An arginine in one of the target's helices stands out at this site: three acidic side chains of the starting antibody converge on it. The target is prophage CP4-57 regulatory protein (AlpA) from Collimonas, possibly a single domain of it, and the binder is an antibody Fv. Every structure and outcome here comes from computation, and none has been measured.

Target sequence: MTVPLACLQMKALTKKLSMSRSSIYKLIQCQESNFPVGFPVMGGRAMYYIESEVDEWLISQRQKSQLMH

Starting design: VH: QVQLVQSGAEVKKPGASVKVSCKVSGYTFSNFYIHWVRQAPGKGLEWMGGFDPDFEEAIYAQKFQGRVTMTEDTSTDTAYMELSSLRSEDTAVYYCATPAEGSPPLETFDPWGQGTLVTVSS VL: QSVVTQPPSVSAAPGQKVTISCSGSSSKIGSNYVSWYQQLPGTAPKLLIYDNNKRPSGIPDRFSGSKSGTSATLGITGLQTGDEADYYCGTGDYSLETAVFGGGTKLTVL

Backbone model:
């Protein structure tokens, strides 16, 4: 039994994270963020992100915040 | 294997408009960010703007805001740049380009179209 | 818009090495990947370097890139007369959602 994968493009990613496109691109370029790596599909130019990796990243950010307090 | 093929050279008078096309060929897909970059004779590259197909909107360099419109027709895989109120200083080669595969949209352009010369003269 | 600066020209003899600098702000070169383009006379720009220091397939290893702080550098070794061209750096500004090119550097091979 396999876990279904879901992918997000930037528009869906803005909705999921409640962040602007501009803020997400800055996040992607920030080496310290460890934000999930986007990838192209079928030689296309659109970037896709695996939703479960984004979820894991969010959990890690909450954990880091808790450790700082 | 992606190619960008642009429309032919144009000669325009001051005050006219020009619309340059950029057809995407290679593997078929509808989701294609297209940048427009111009180069006046003997000058450097000047980014004009780009069209984001996911958001179906264009972002323009401030210098061109109000004079330029960038659109895409996904049924023909063709991008368009229209520049209005032409002046002699708009004489340039106009390139389309796309973000490189696997790159964020603003940093790496590959491939480029062959360029379209627009000459504005009275 | 922030300015990204390149020297207007550089020159060196065949077989020599040259470097071309590209300087900008922390919000541009400091925070973002840098690309480099070669433009031979009468042709469209061609990608030489992406992600600061990576070469696309078909670009010889005598072309190299690096970035430190708010400055990026293109290095060319073993200069050939065919390397005579204009060279541009490029980067993004994600706060403004714009792309930015350097002013360009004319390389002369003497």
């Amino acid at each position: 039994m396999t876990v279904p994968l879901a992918c997000l493009q930037m528009k869906a990613l803005t909705k999921k994270l409640s962040m602007s496109r501009s803020s997400i691109y800055k996040l992607i370029q920030c080496q310290e963020s460890n934000f999930p790596v986007g990838f192209p599909v079928m030689g296309g130019r659109a970037m896709y992100y695996i939703e479960s990796e984004v979820d894991e990243w969010l959990i890690s950010q909450r954990q880091k915040s808790q450790l700082m307090h | 294997q992606v190619q960008l093929v642009q429309s032919g050279a144009e000669v325009k008078k001051p005050g006219a408009s020009v619309k340059v096309s950029c057809k995407v060929s290679g593997y078929t897909f509808s989701n294609f960010y297209i940048h427009w970059v111009r180069q006046a004779p003997g000058k450097g590259l000047e980014w004009m703007g780009g069209f984001d197909p996911d958001f179906e909107e264009a972002i323009y360099a401030q210098k061109f805001q109000g004079r330029v419109t960038m659109t895409e027709d996904t049924s023909t895989d063709t991008a368009y740049m229209e520049l209005s109120s032409l002046r002699s200083e708009d004489t340039a080669v106009y390139y389309c380009a796309t973000p490189a595969e696997g790159s964020p949209p603003l940093e790496t352009f590959d491939p480029w179209g062959q360029g379209t010369l627009v000459t504005v003269s009275s | 818009q922030s300015v990204v600066t390149q020297p207007p020209s550089v020159s060196a003899a065949p077989g020599q090495k040259v470097t071309i600098s590209c300087s900008g702000s922390s919000s541009k070169i400091g925070s973002n990947y840098v690309s480099w383009y070669q433009q031979l006379p009468g042709t469209a720009p061609k990608l030489l370097i992406y992600d600061n220091n990576k070469r696309p397939s078909g670009i010889p290893d005598r072309f190299s890139g690096s970035k430190s702080g708010t400055s990026a550098t293109l290095g060319i070794t073993g200069l050939q007369t065919g390397d005579e061209a204009d060279y541009y750096c490029g980067t993004g500004d994600y706060s403004l959602e714009t792309a930015v090119f350097g002013g360009g550097t004319k390389l002369t091979v003497l």

HC and LC denote the binder's heavy and light chains, each numbered sequentially rather than by an antibody scheme. That arginine is target R21, and its partners are HC D52, HC E57 and LC E97. The site also includes the helical face bearing target S22, Y25, K26 and Q29, and a loop running from target P40 through R45. Each candidate is built on the best design so far, the current lead, and compared with it.

Q: What does HC F32I/F55A do to the starting design?

A: It is predicted to bind far worse. HC F32 in CDR-H1 lies against target R45, while HC F55 in CDR-H2 covers target M10, K11 and R21. Without these rings, the antibody cannot be placed reliably. Flat aromatic faces suit the long stems of lysine and arginine, so lost packing is a plausible cause, though this pair cannot show which ring matters.

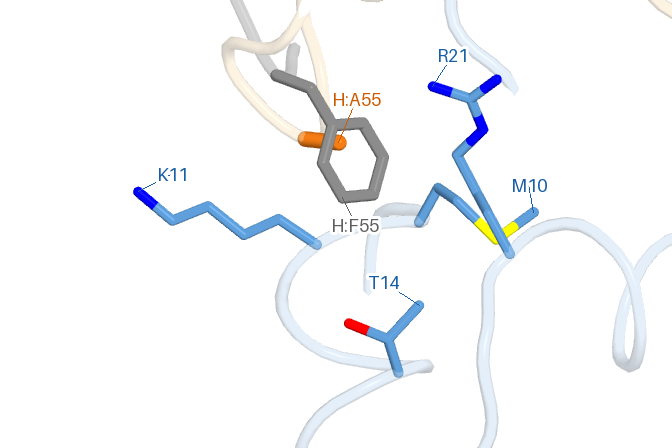
HC F55A beside target M10, K11, T14 and R21, with the old side chain gray, the new one orange and target residues blue. The close-ups each come from a single predicted structure, whose polar contacts are dashed; only those that persist from model to model count as bonds in the text.

Q: How does HC G102L with LC N32L fare?

A: It underperforms in silico. HC G102 in CDR-H3 only grazes target P40 and M47, and LC N32 in CDR-L1 just reaches target Q29. The candidate has no dependable pose. Leucine may crowd the glycine's space or make a poor partner for the glutamine's amide.

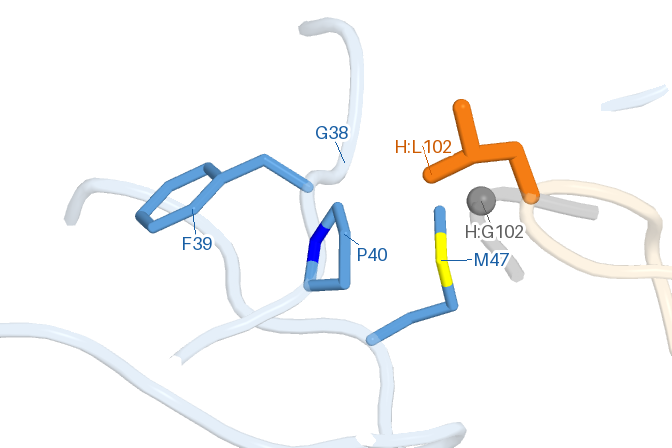
HC G102L near target G38, F39, P40 and M47.

Q: What follows from HC D52R/I59L in CDR-H2?

A: A large predicted loss. HC D52 forms a salt bridge with target R21, which HC I59 merely brushes, and the candidate finds no convincing placement. Setting a positive charge against the arginine is the likelier problem, although the two swaps are not separated.

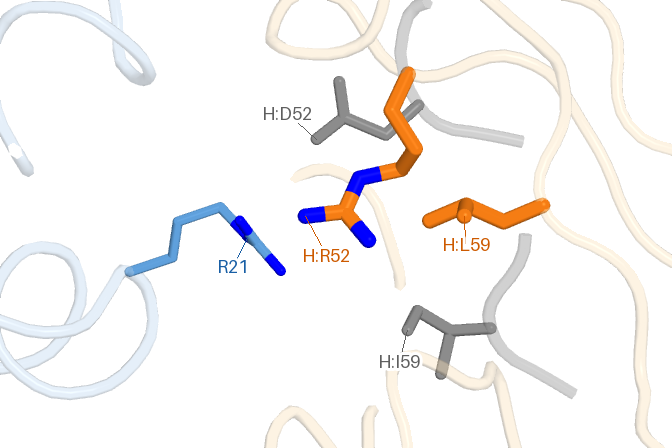
HC D52R/I59L around target R21.

Q: And LC S31D alone?

A: It ranks about the same. Serine and aspartate both make only glancing contact with target Q29, so this CDR-L1 position seems too peripheral for the added charge to count. The starting design remains the current lead.

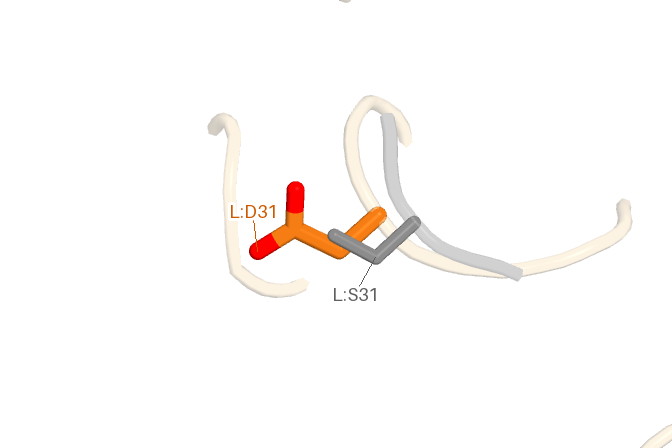
LC S31D, with no target residue close enough to be drawn.

Q: What happens with HC P105L/P111Q in CDR-H3?

A: The pair is computed to be strongly unfavorable. HC P105 rests against target Y25, and HC P111 skims target R45; afterward, the pose is uncertain. Proline sits well on aromatic rings and also restricts the backbone, so the swaps may sacrifice packing, loop shape or both.

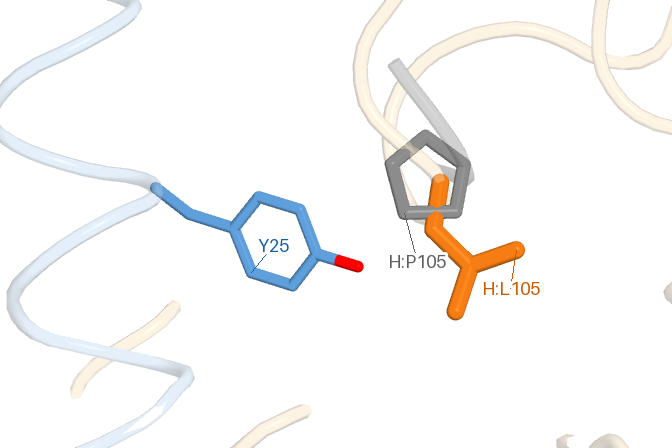
HC P105L next to target Y25.

Q: What about HC P104L, in the same loop?

A: It is predicted to bind better. The proline has no lasting contact with the target, whereas leucine reaches target Y25, I28 and Q29. Its branched, nonpolar tip probably covers a patch of helix that proline is too short to reach. This swap stands alone, so it earns the credit, and the candidate becomes the current lead.

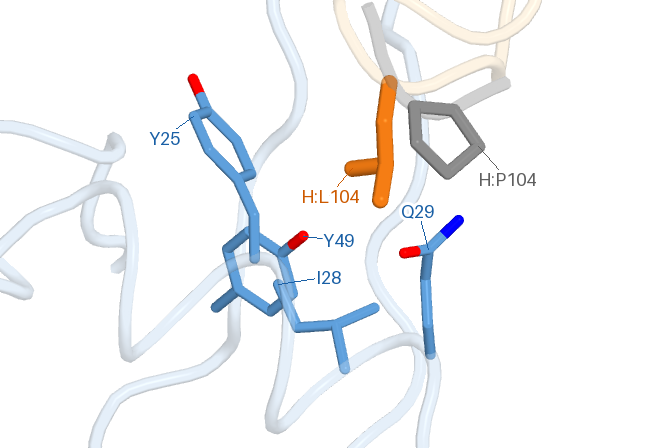
HC P104L among target Y25, I28, Q29 and Y49.

Q: How does HC L104P with LC A99P compare?

A: It ranks far worse, with no trustworthy pose. Restoring HC P104 gives up the leucine's contacts with target Y25, I28 and Q29. Yet the starting design holds a pose with that proline, which suggests that LC A99P adds harm of its own. LC A99 makes no consistent target contact, so proline there may distort CDR-L3.

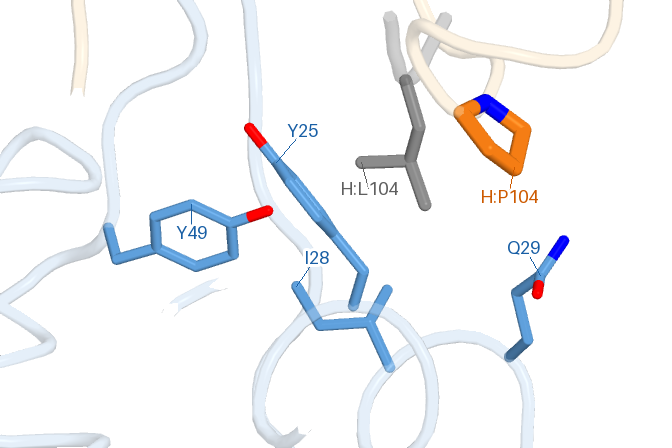
HC L104P laid onto the earlier design's pose, with target Y25, I28, Q29 and Y49.

Q: What is the effect of HC S30V/I59D?

A: A predicted loss. HC S30 in CDR-H1 lightly meets target G44, R45 and A46, and valine drops those contacts. HC D59 gains a salt bridge to target R21, and HC T98 settles against target R45. However, HC E57 loses its bridge to that same R21, and LC E97 stops packing there. The new acid appears to replace a partner instead of adding one.

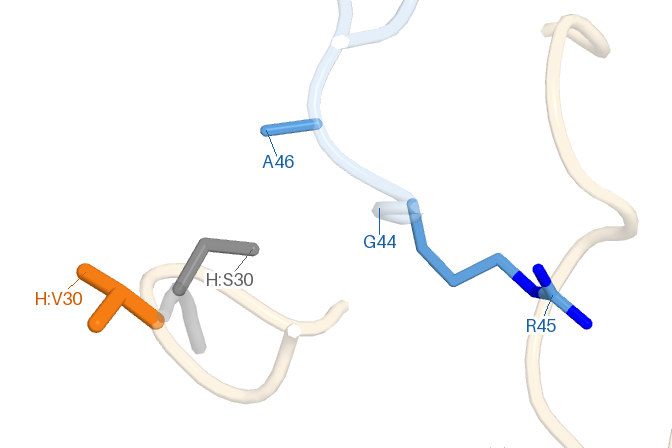
HC S30V near target G44, R45 and A46.

Q: Where does HC D54S/T98P rank?

A: Roughly level with the current lead. HC D54 in CDR-H2 lies against target K11 and hydrogen-bonds to its backbone, while serine only grazes target Q9 and K11. In CDR-H3, HC P98 fits against target R45 more fully than threonine does. LC N32 and Y33 gain hydrogen bonds to target Q29, but target R21 loses its HC D52 bridge and LC E97 packing. These changes may cancel, and neither swap is kept.

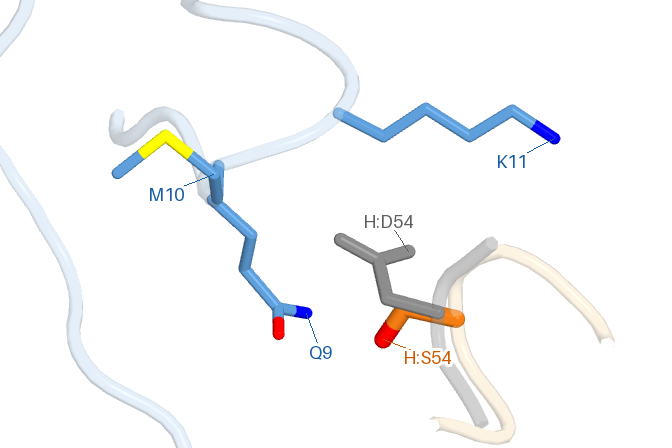
HC D54S beside target Q9, M10 and K11.

Q: What comes of HC Y27R with LC Y33Q?

A: No clear predicted change. HC Y27 in CDR-H1 leans on target M42, a contact that arginine does not maintain. LC Y33 in CDR-L1 brushes target Q29 and Q31, and glutamine still brushes Q29. Neither tyrosine seems essential here, and the current lead stays.

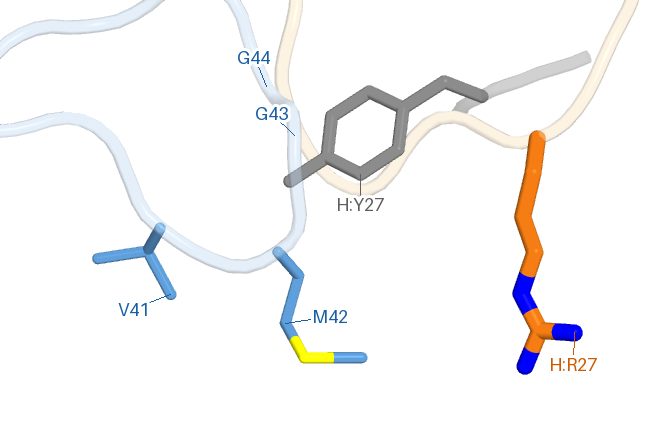
HC Y27R near target V41, M42, G43 and G44.

Q: How does HC F55L do by itself?

A: It is predicted to bind far worse. Phenylalanine spans target M10, K11 and R21, and with leucine the complex has no reliable arrangement. Leucine is also nonpolar, so that property alone appears insufficient. The breadth and flatness of the ring probably matter.

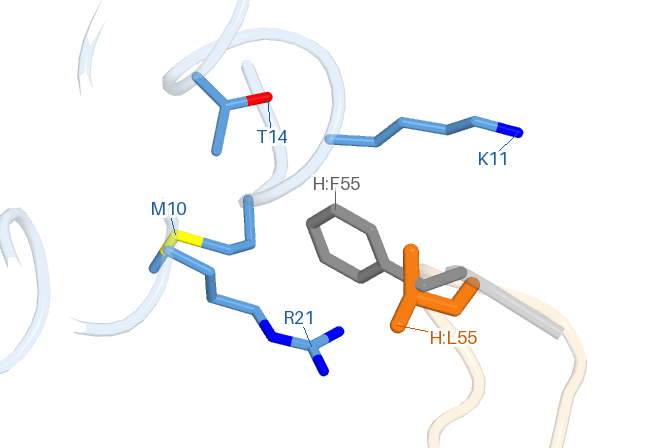
HC F55L with target M10, K11, T14 and R21.

Q: And HC F55Q?

A: This too is computed to be strongly unfavorable, leaving the pose unresolved. Glutamine offers hydrogen bonds, but no broad nonpolar face for target M10 and the stems of target K11 and R21. The result fits the same inferred need for a ring.

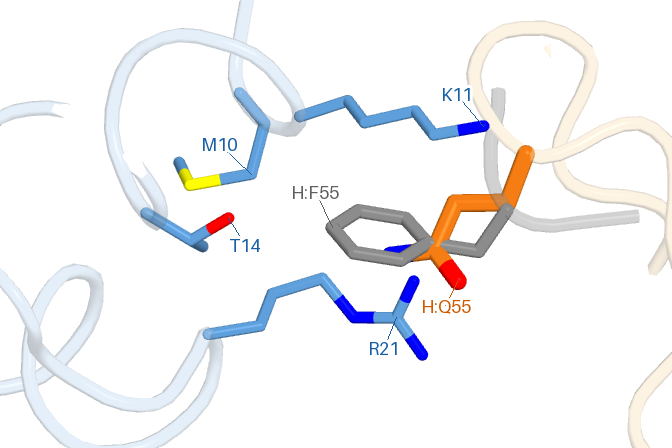
HC F55Q with target M10, K11, T14 and R21.

Q: What does HC F32L do?

A: It ranks about even and is not adopted. Leucine lies against target R45 just as phenylalanine does, so nonpolar bulk may be enough here. That points toward F55A as the main trouble in HC F32I/F55A, although isoleucine is never tested alone.

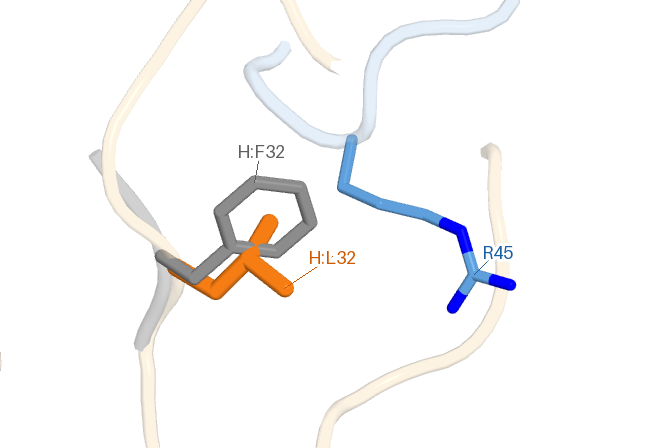
HC F32L against target R45.

Q: How does HC D54Y with LC Y33H turn out?

A: It is computed to be about neutral. HC Y54 trades the aspartate's packing and backbone hydrogen bond at target K11 for contact with target A46, while HC S30 gains a hydrogen bond to the backbone of target R45. LC H33 keeps a faint contact with target Q29. One foothold seems to substitute for another, and the current lead is unchanged.

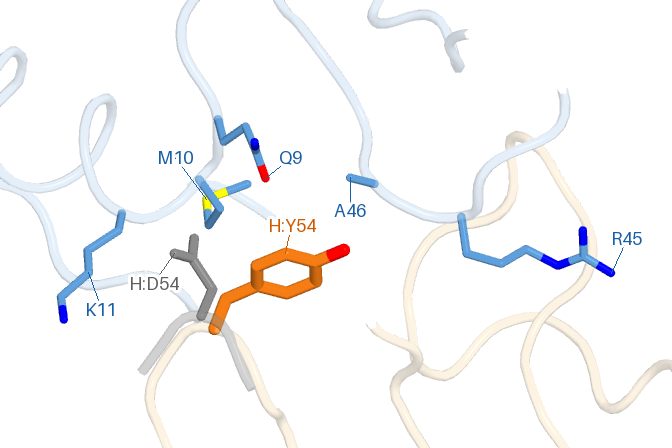
HC D54Y near target Q9, M10, K11, R45 and A46.

Q: What about HC A100Y with LC S95T?

A: The pair outperforms in silico. HC A100 in CDR-H3 skims target R45, but tyrosine has no persistent target contact. In CDR-L3, LC T95 preserves serine's hydrogen bond to target K26. Elsewhere, HC T98 gains packing against target R45 as HC E101 loses it, and LC N32 gains a hydrogen bond to target Q29. The contacts do not clearly explain the gain, which may be indirect. Both swaps enter the current lead.

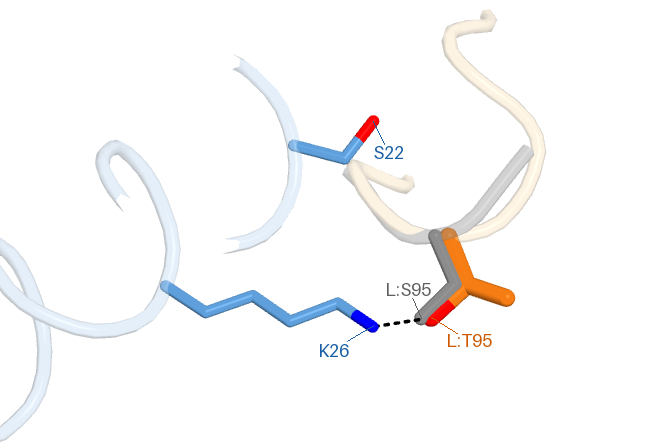
LC S95T beside target S22 and K26.

Q: What results from HC F55S/E57L?

A: A large predicted loss, with no credible pose. HC F55 now contacts target T14 as well as M10, K11 and R21, and HC E57 bridges to that arginine. The swaps remove both ring and charge. Since replacing HC F55 alone is already so costly, the glutamate's share cannot be judged.

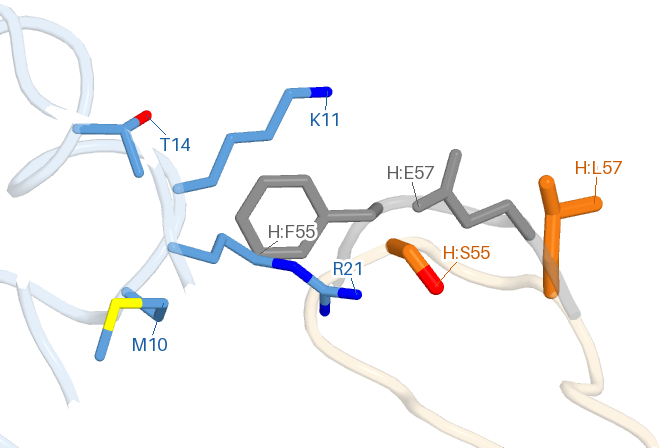
HC F55S/E57L near target M10, K11, T14 and R21.

Q: How does HC D54Q/E101F perform?

A: It is predicted to bind better. Where HC D54 holds only target K11, glutamine lies along target Q9, M10 and K11, hydrogen-bonding to Q9 and to the backbone of the other two. In CDR-H3, HC E101 contacts target P40 and G43, whereas phenylalanine covers target P40, V41, M42 and R45. A longer amide that can both donate and accept hydrogen bonds plausibly suits the first spot, and a ring the largely nonpolar second. Neither swap is isolated, and both join the current lead.

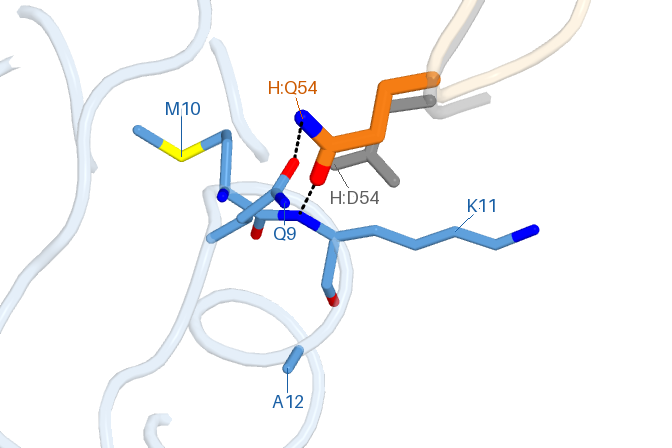
HC D54Q alongside target Q9, M10, K11 and A12.

Q: What does LC Y94K in CDR-L3 do?

A: It ranks far worse. LC Y94 lies across target Y25, K26 and Q29 and makes a backbone hydrogen bond to target S22. Lysine holds no stable contact, and the antibody adopts a different pose. The ring probably helps seat the light chain on this helix, and a positive charge near target K26 may also be unwelcome.

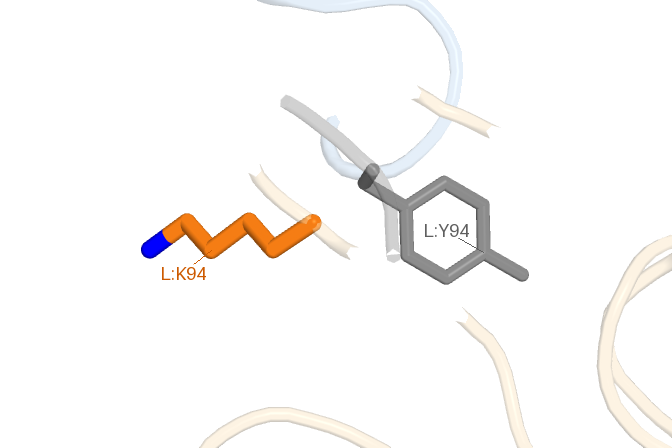
LC Y94K with the old binder laid onto the new pose, and no target residue close enough to be drawn.

The best design overall carries HC D54Q/A100Y/E101F/P104L and LC S95T. It is predicted to bind far better than the starting design, and its interface is modelled with moderate confidence.

Final design: VH: QVQLVQSGAEVKKPGASVKVSCKVSGYTFSNFYIHWVRQAPGKGLEWMGGFDPQFEEAIYAQKFQGRVTMTEDTSTDTAYMELSSLRSEDTAVYYCATPYFGSLPLETFDPWGQGTLVTVSS VL: QSVVTQPPSVSAAPGQKVTISCSGSSSKIGSNYVSWYQQLPGTAPKLLIYDNNKRPSGIPDRFSGSKSGTSATLGITGLQTGDEADYYCGTGDYTLETAVFGGGTKLTVL

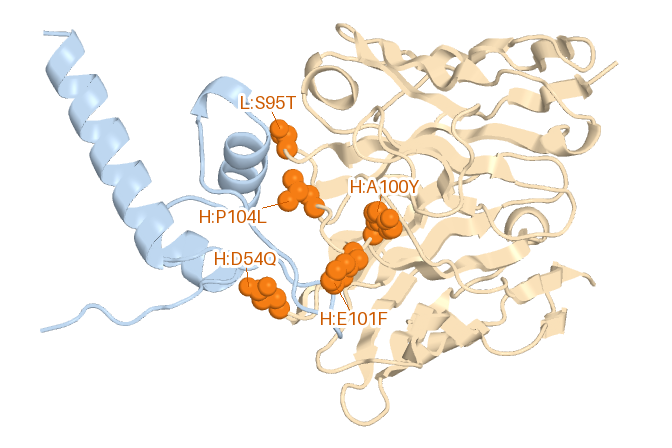
The whole final complex, with the target pale blue, the binder pale orange and side chains that differ from the start as orange spheres.

For this target, the predictions favor broad nonpolar contacts edged with polar ones. The clearest preferences are phenylalanine at HC 55 over target M10, K11 and R21, tyrosine at LC 94 across target Y25, K26 and Q29, and leucine at HC 104 against target Y25, I28 and Q29. Evidence from paired swaps also supports proline at HC 105 on target Y25, phenylalanine at HC 101 on the target's P40 loop, and glutamine at HC 54 along target Q9 to K11. HC 32 accepts phenylalanine or leucine against target R45. The final model pairs acids at HC 57 and LC 97 with target R21, and a small hydroxyl side chain at LC 95 with target K26.

The predictions argue against giving up the rings at HC 55 or LC 94. More tentatively, they disfavor a positive charge at HC 52, another acid crowding target R21, and proline at LC 99. Swaps at the margins, such as LC 31 and LC 33, appear to offer little.